User: The target is a RagB/SusD family nutrient uptake outer membrane protein from Prevotella sp., possibly just one domain of it.

Target sequence: MYSAIKDYNIFISSAQNYGNANADSKADADLYAGEALCFRAYSYMELVRHFAKAYNAATASSDLGVPLVIAYNQLEKPHRATVAKVYEQIKADLDQAASLGIADKKGKLRSELVTADVLNMLYARYYLDTKNNEKAAEYAEKVINSEAEYVVSSNADYK

Starting minibinder sequence: MTELEKKLMMLQFEHAFVLLEYGLGKRFLKMMPDHERYIKFKKERAEELISLDKAMEEVERKMQ

Backbone model:
Amino acid sequence: MYSAIKDYNIFISSAQNYGNANADSKADADLYAGEALCFRAYSYMELVRHFAKAYNAATASSDLGVPLVIAYNQLEKPHRATVAKVYEQIKADLDQAASLGIADKKGKLRSELVTADVLNMLYARYYLDTKNNEKAAEYAEKVINSEAEYVVSSNADYK
Amino acid sequence: MTELEKKLMMLQFEHAFVLLEYGLGKRFLKMMPDHERYIKFKKERAEELISLDKAMEEVERKMQ
């Protein structure tokens, strides 16, 4: 899982550098960085759920989570961050993905594209994990009420 | 829900996730076509999708 996270860190950095150097491509580069941020957020949600205590508001700031590796060239693993810090990073990644254009990106579900529906499902899971059921329901409703079409893959180019 | 139905749902979720990663790899390669890490990333995700397609077909066959 950390091998995939290192790929996402490289993708985020590479996309942002490319967009800064190539103004005509900046909007697309921002979306691609946002997609990778969604993958990193999901990966850290999986890591913290499997290898740390469940979020508890009273103890999360002292409960040990997992190491956070978020720089593209980071060679050393830090000590384990707290559960609270891991979830703070997850939220920061989702918020940054939203600001890079994913929050307004429409498209088909079960496609090759990370969209607002994917982001909203990740927010719903984040809020469920952090015990905010009202916010979790709010974001789940956004997905349910969306106009997105489901894709039936029949002729995918990876074959 | 049956055990086979649970397994199929898990495979479908994994396939959906890997398909998103594969798509990201394609989009990065459109920007940077010679980037060796993106080429490897895309190739590995394509191979995983093929493996997942086979696994889902096997489970679906058992459910008939």

Expert: The structures and binding effects here all come from model predictions, so experiments might show something different.

User: Do L20->R, L24->F and D53->E together impair binding of this binder to the target?

Expert: Yes, predicted binding is badly impaired. The binder's L20 sits against the target's F39, E112, L113 and V114. R20 keeps these neighbors and adds backbone hydrogen bonds, but brings a charge into a largely greasy site, which may be costly. F24 loses the contact L24 has with the target's A36, while E53 keeps the partners of D53. No single mutation can be blamed, and the starting sequence remains the working design.

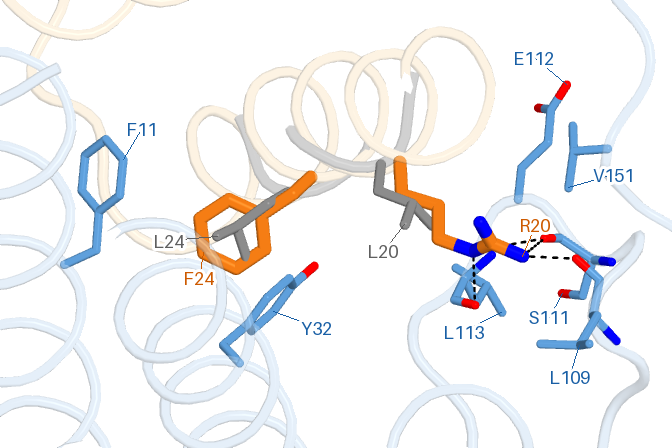
L20->R and L24->F near the target's F11, Y32, E112 and L113, with old side chains gray, new ones orange and target residues blue. In every panel, a dashed line is a polar contact in that particular model; only those that persist from model to model count as bonds in the text.

User: Is the binder improved by E21->I?

Expert: It appears not; predicted binding worsens sharply. The binder's E21, in the first helix, hydrogen bonds to the target's Y8 and lies against F39. Isoleucine's side chain cannot make that bond, which may explain the loss, though the mutant has no reliable pose to inspect.

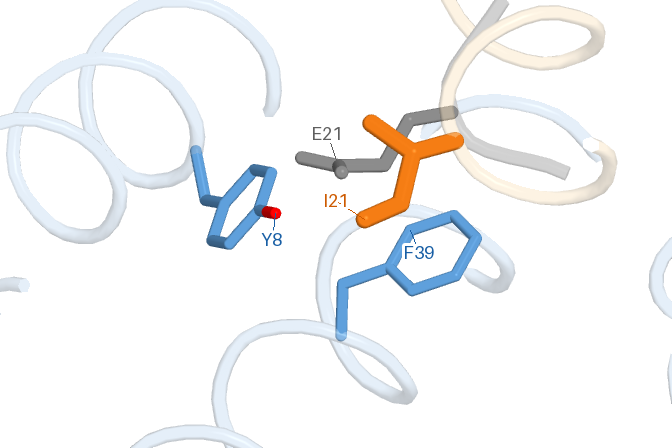
E21->I with the target's Y8 and F39.

User: Does A46->S make the binder stickier to the target?

Expert: No, it is predicted to be about equally sticky. A46, in the binder's second helix, only grazes the target's Y158. Serine adds a hydrogen bond to that residue's backbone, perhaps gaining little over a bond to water. The working design keeps alanine.

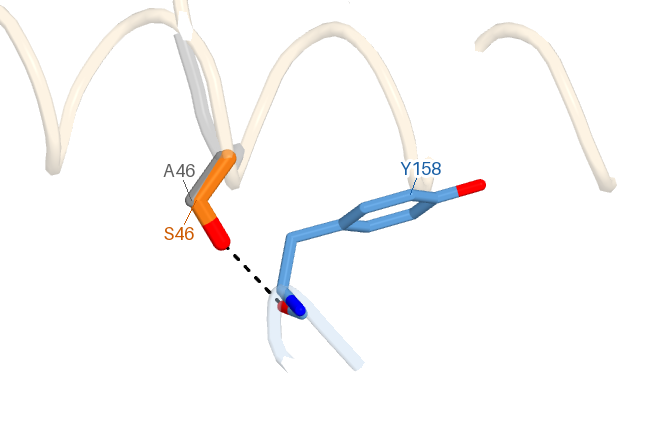
A46->S beside the target's Y158.

User: Do E21->K and L49->R impair binding?

Expert: Yes, severely, in the prediction. Lysine reverses the charge that faces the target's Y8, and arginine replaces a leucine resting on the target's Y158. No trustworthy pose emerges. The earlier result at position 21 makes that change a suspect, but L49->R could contribute too.

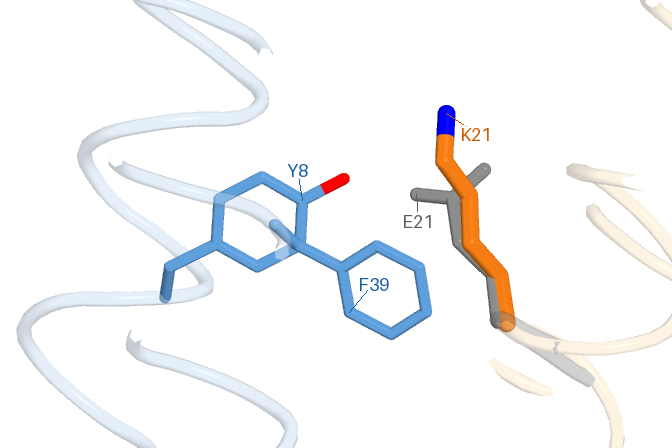
E21->K with the target's Y8 and F39.

User: Is the binder improved by A16->T with L19->I?

Expert: It appears not; computed binding is much worse. The binder's A16 has no steady partner, and T16 reaches the target's R110. I19 keeps leucine's contacts with the target's E112 and Y158 but loses S111. These small shifts hardly explain the drop. Both new side chains branch close to the backbone, which might strain the first helix.

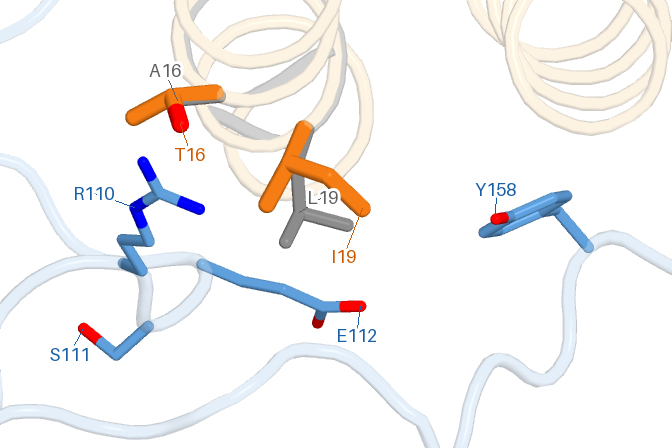
A16->T and L19->I near the target's R110, S111, E112 and Y158.

User: Does F28->I make the binder stickier?

Expert: Yes, it is predicted to be stickier, and this mutant becomes the working design. The binder's F28 lies against the target's F11, A15 and Y32, whereas I28 touches only F11. Elsewhere, the binder's M31 picks up the target's D28, and its L19 leaves Y158. The contacts offer no clear reason for the gain.

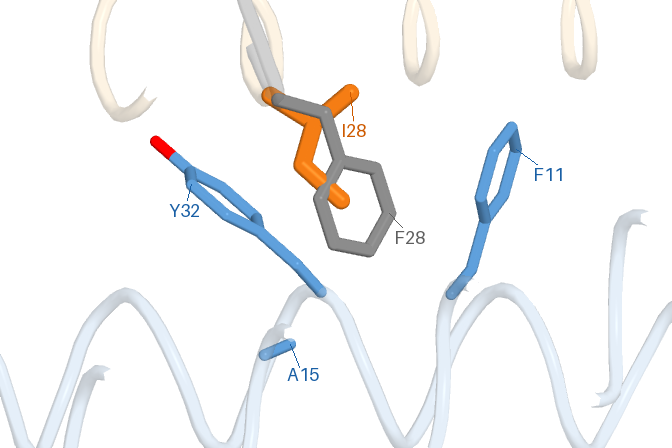
F28->I with the target's F11, A15 and Y32.

User: Do L20->S and R27->K impair binding?

Expert: Yes, modelled binding is greatly impaired, and no dependable pose is found. Serine is probably too small and polar to fill leucine's place among the target's F39, L113, V114 and V118. The binder's R27 lies on the target's Y32 and L113, forms a salt bridge with E35 and hydrogen bonds to the E112 backbone. Lysine keeps the charge but lacks the broad guanidinium group that can serve several partners at once. Either loss could matter.

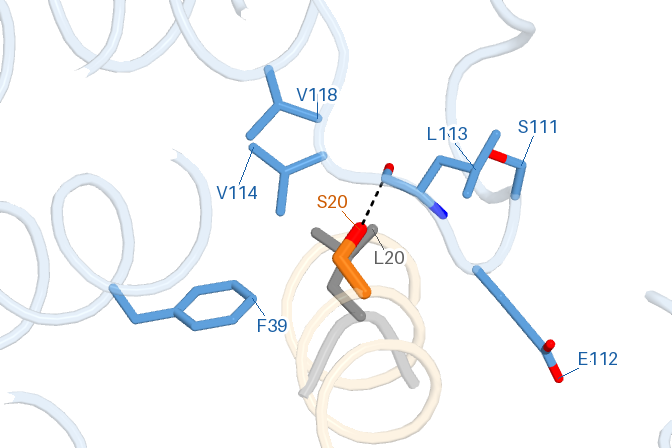
L20->S among the target's F39, L113, V114 and V118.

User: Is the binder improved by F13->D plus D53->E?

Expert: It appears so; predicted binding improves, and both mutations enter the working design. Binder position 13 trades packing on the target's Y42 for a salt bridge with R110, which also hydrogen bonds to the backbone of the binder's Q12. E53, like D53, hydrogen bonds to the target's Y158 and pairs with K159, although the binder's H15 loses its bond to Y158. The new charge pair is a plausible cause, but neither mutation is tested alone.

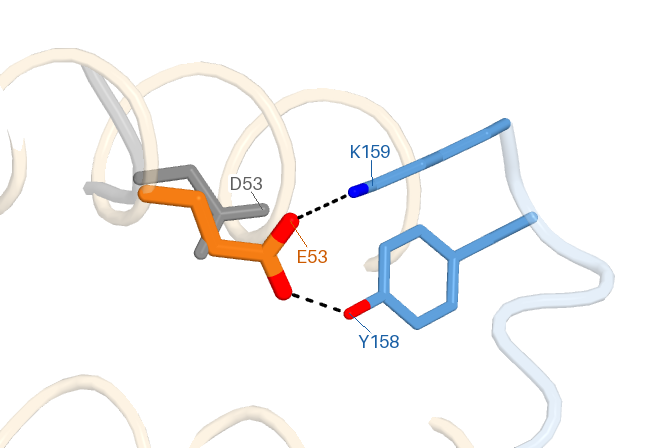
D53->E with the target's Y158 and K159.

User: Do L20->K, E21->Q and L24->N make the binder stickier?

Expert: No, far less sticky, by prediction. K20 hydrogen bonds to the backbone of the target's L109 and S111, Q21 keeps the bond to Y8, and N24 bonds to E35 and the Y32 backbone. However, N24 gives up leucine's packing on the target's F11, Y32 and A36, and the binder's Y22 and K26 lose the target's D157. The new hydrogen bonds seem a poor exchange for hydrophobic packing, though the three effects cannot be separated.

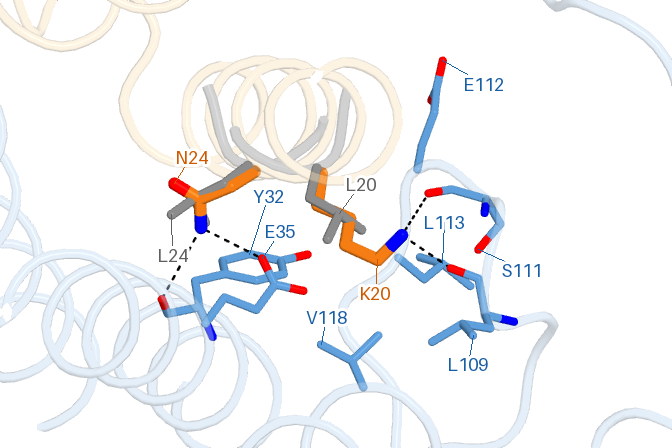
L20->K and L24->N near the target's Y32, E35, L109 and S111.

User: Do G25->A, I28->F and Y38->M impair binding?

Expert: No, they improve predicted binding, and all three join the working design. A25 has no steady target contact, but alanine generally stabilizes a helix better than glycine. The restored F28 again meets the target's F11, A15 and Y32. M38 keeps tyrosine's contact with F11 while giving up I10 and the hydrogen bond to S14, and the binder's H35 now touches F11 and bonds to S14. The credit belongs to the combination, especially as isoleucine was preferred at 28 earlier.

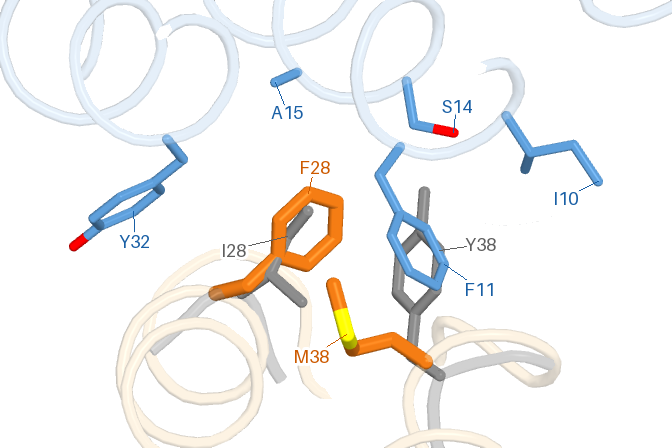
I28->F and Y38->M with the target's I10, F11, S14, A15 and Y32.

User: Is the binder improved by L19->F?

Expert: It appears not; the prediction hardly changes. The binder's L19 rests on the target's S111 and E112, and phenylalanine keeps both while reaching Y158. There seems to be room for a ring but little reward, so leucine stays.

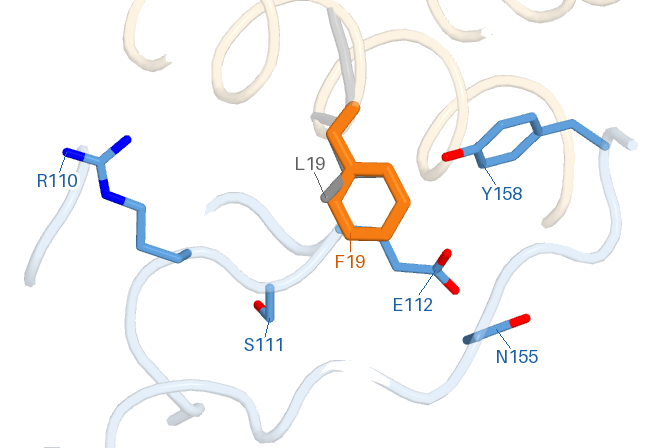
L19->F beside the target's S111, E112 and Y158.

User: Do E21->V and M38->Y make the binder stickier?

Expert: No, it is expected to be much less sticky. V21 still touches the target's F39 but cannot hydrogen bond to Y8, and the binder's F41 loses Y8 too. Y38 regains the target's I10 and S14, while the binder's H35 loses F11 and S14. Since earlier working designs carry Y38, valine is the likelier cause.

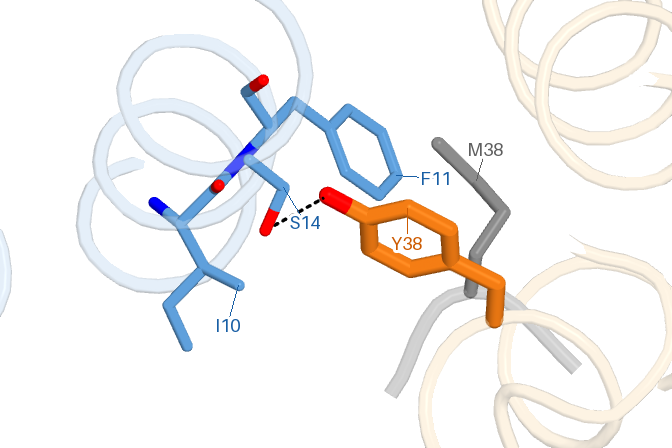
M38->Y with the target's I10, F11 and S14.

User: Does M38->A impair binding?

Expert: No; predicted binding is left intact. Alanine still touches the target's F11. The binder's H35 loses that ring while its L24 gains it, so neighbors may make up for the shorter side chain. With no clear gain, the working design keeps methionine.

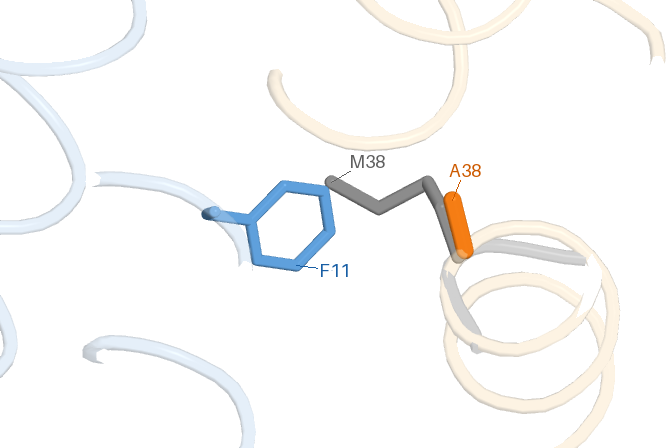
M38->A beside the target's F11.

User: Is the binder improved by F28->L?

Expert: It appears not; computed binding is about the same. Leucine keeps the target's F11 and Y32 and loses A15, while the binder's M31 gains the target's D28. Along with the isoleucine result, this suggests that position 28 does not need an aromatic ring. F28 is retained.

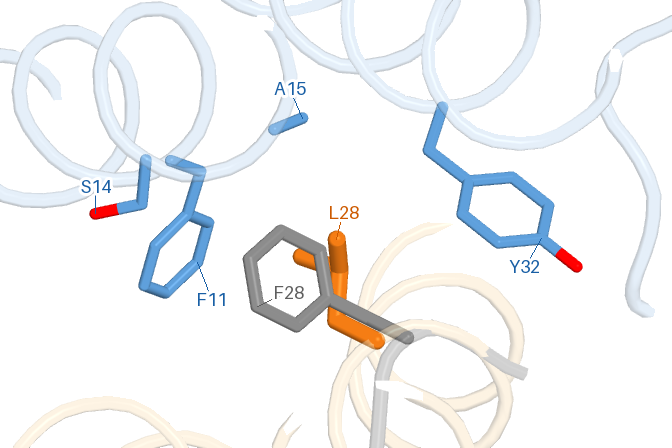
F28->L with the target's F11, S14, A15 and Y32.

User: Do L20->R, R27->P and L49->H make the binder stickier?

Expert: No, far less sticky in the model, which cannot place this mutant with confidence. Arginine again puts a charge at the hydrophobic site of the binder's L20. Proline removes the salt bridge to the target's E35 and may kink the first helix, and histidine replaces the leucine against the target's Y158. Any of these could contribute.

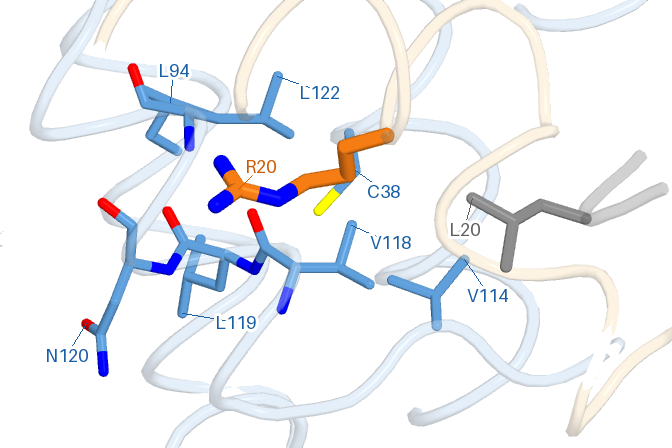
L20->R, with the mutant laid onto the earlier design's pose, near the target's V114, V118, L119 and L122.

User: Do E21->Y and R27->D impair binding?

Expert: Yes, predicted binding is heavily impaired, and the binder adopts a different pose. Y21 leaves the target's Y8 and F39 for L109, V118 and M121. D27 pairs with the target's R49 instead of E35. An acid at 27 would be expected to repel E35 in the original pose, which may help drive the move, as may the lost bond to Y8.

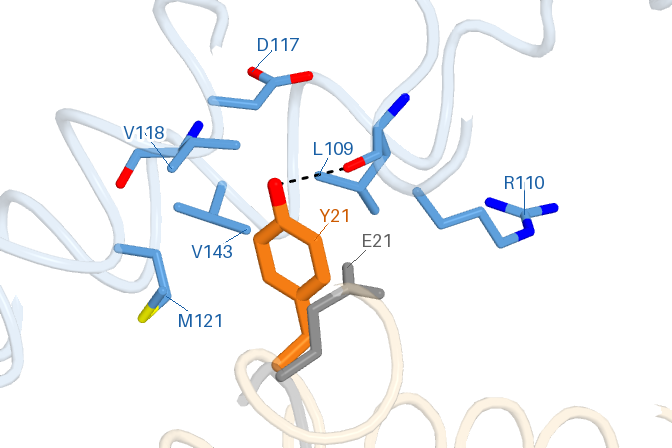
E21->Y, with the old binder laid onto the new pose, near the target's L109, V118 and M121.

User: Is the binder improved by Y22->N with R27->F?

Expert: It appears not; modelled binding worsens greatly and the pose shifts. The binder's Y22 hydrogen bonds to the target's D157 and leans on Y158, while R27 holds the target's E35 and the E112 backbone. Neither replacement finds a steady partner. Asparagine may be too short, and phenylalanine offers neither charge nor side-chain hydrogen bonds.

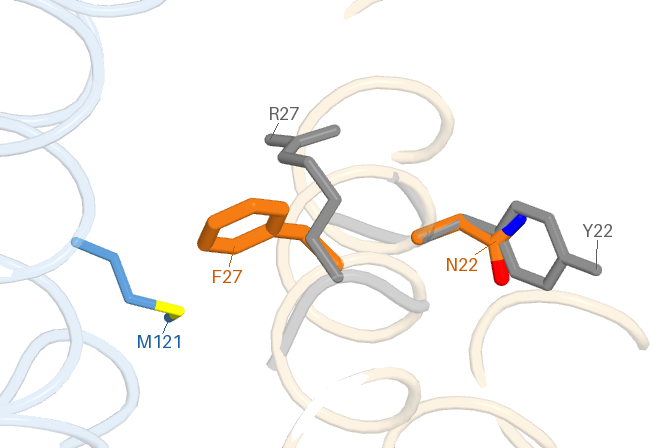
Y22->N and R27->F, with the old binder laid onto the new pose and the target's M121 drawn.

User: Do A16->H, L19->F and Y22->W make the binder stickier?

Expert: No, about equally sticky, as predicted. H16 keeps the target's R110 and bonds to the S111 backbone, F19 extends to S154, A156 and Y158, and W22 spreads over E112, A156, D157 and Y158. However, the hydrogen bond from position 22 to D157 disappears, as does the salt bridge from the binder's K26 to E112. Gains and losses may cancel, and the working design is unchanged.

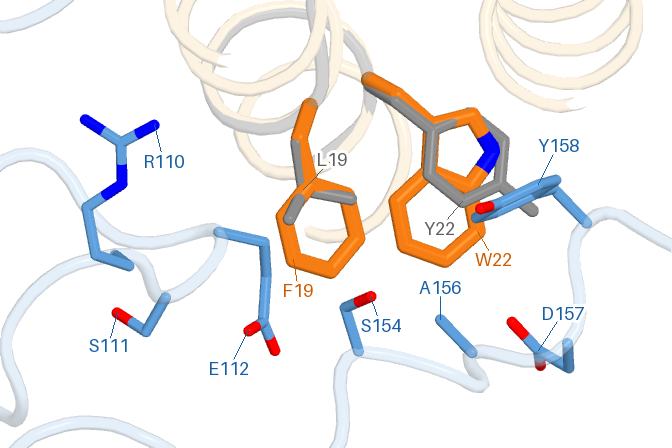
L19->F and Y22->W with the target's S111, E112, A156, D157 and Y158.

User: Which design is best overall?

Expert: It is the working design carrying F13->D, G25->A, Y38->M and D53->E, with position 28 back at phenylalanine. It is predicted to bind far better than the start, and its modelled interface is confident.

Its sequence is: MTELEKKLMMLQDEHAFVLLEYGLAKRFLKMMPDHERMIKFKKERAEELISLEKAMEEVERKMQ

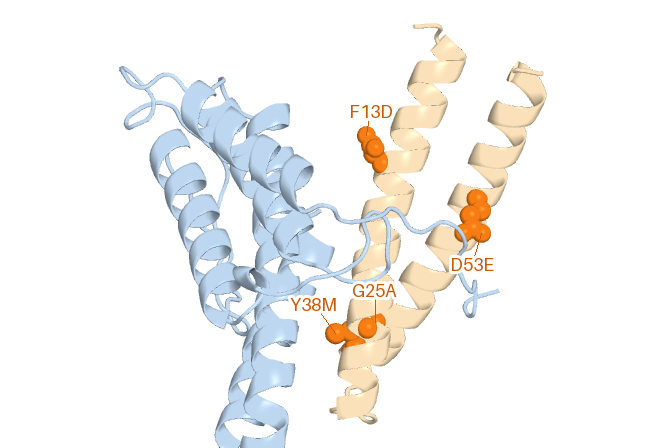
The whole final complex, with the target pale blue, the binder pale orange and side chains that differ from the start as orange spheres.

User: What does this target want from a binder?

Expert: The predictions favor a first helix that sets L20 against the target's F39, L113, V114 and V118, and L24 against Y32, A36 and F39. Beside these, they favor E21 bonding to the target's Y8, and R27 engaging E35 and the E112 backbone. Every mutant altering one of these four binder positions fares far worse, though only 21 is tested alone.

Around that core, the favored design places acids at 13 and 53, facing the target's R110 and K159. Its aromatic residue at 22 and the hydrophobic L49 and I50 cover the target's Y158, and alanine at 25 may steady the helix. There is more freedom at 28, where phenylalanine, leucine and isoleucine all serve against the target's F11, and at 38, where methionine and alanine are comparable. Added bulk at 19 or a hydroxyl at 46 brings no predicted benefit.

The predictions argue against polar or charged replacements for the two core leucines, against giving up E21 or R27, and against pairing T16 with I19. Extra hydrogen bonds or contacts do not by themselves mean better predicted binding.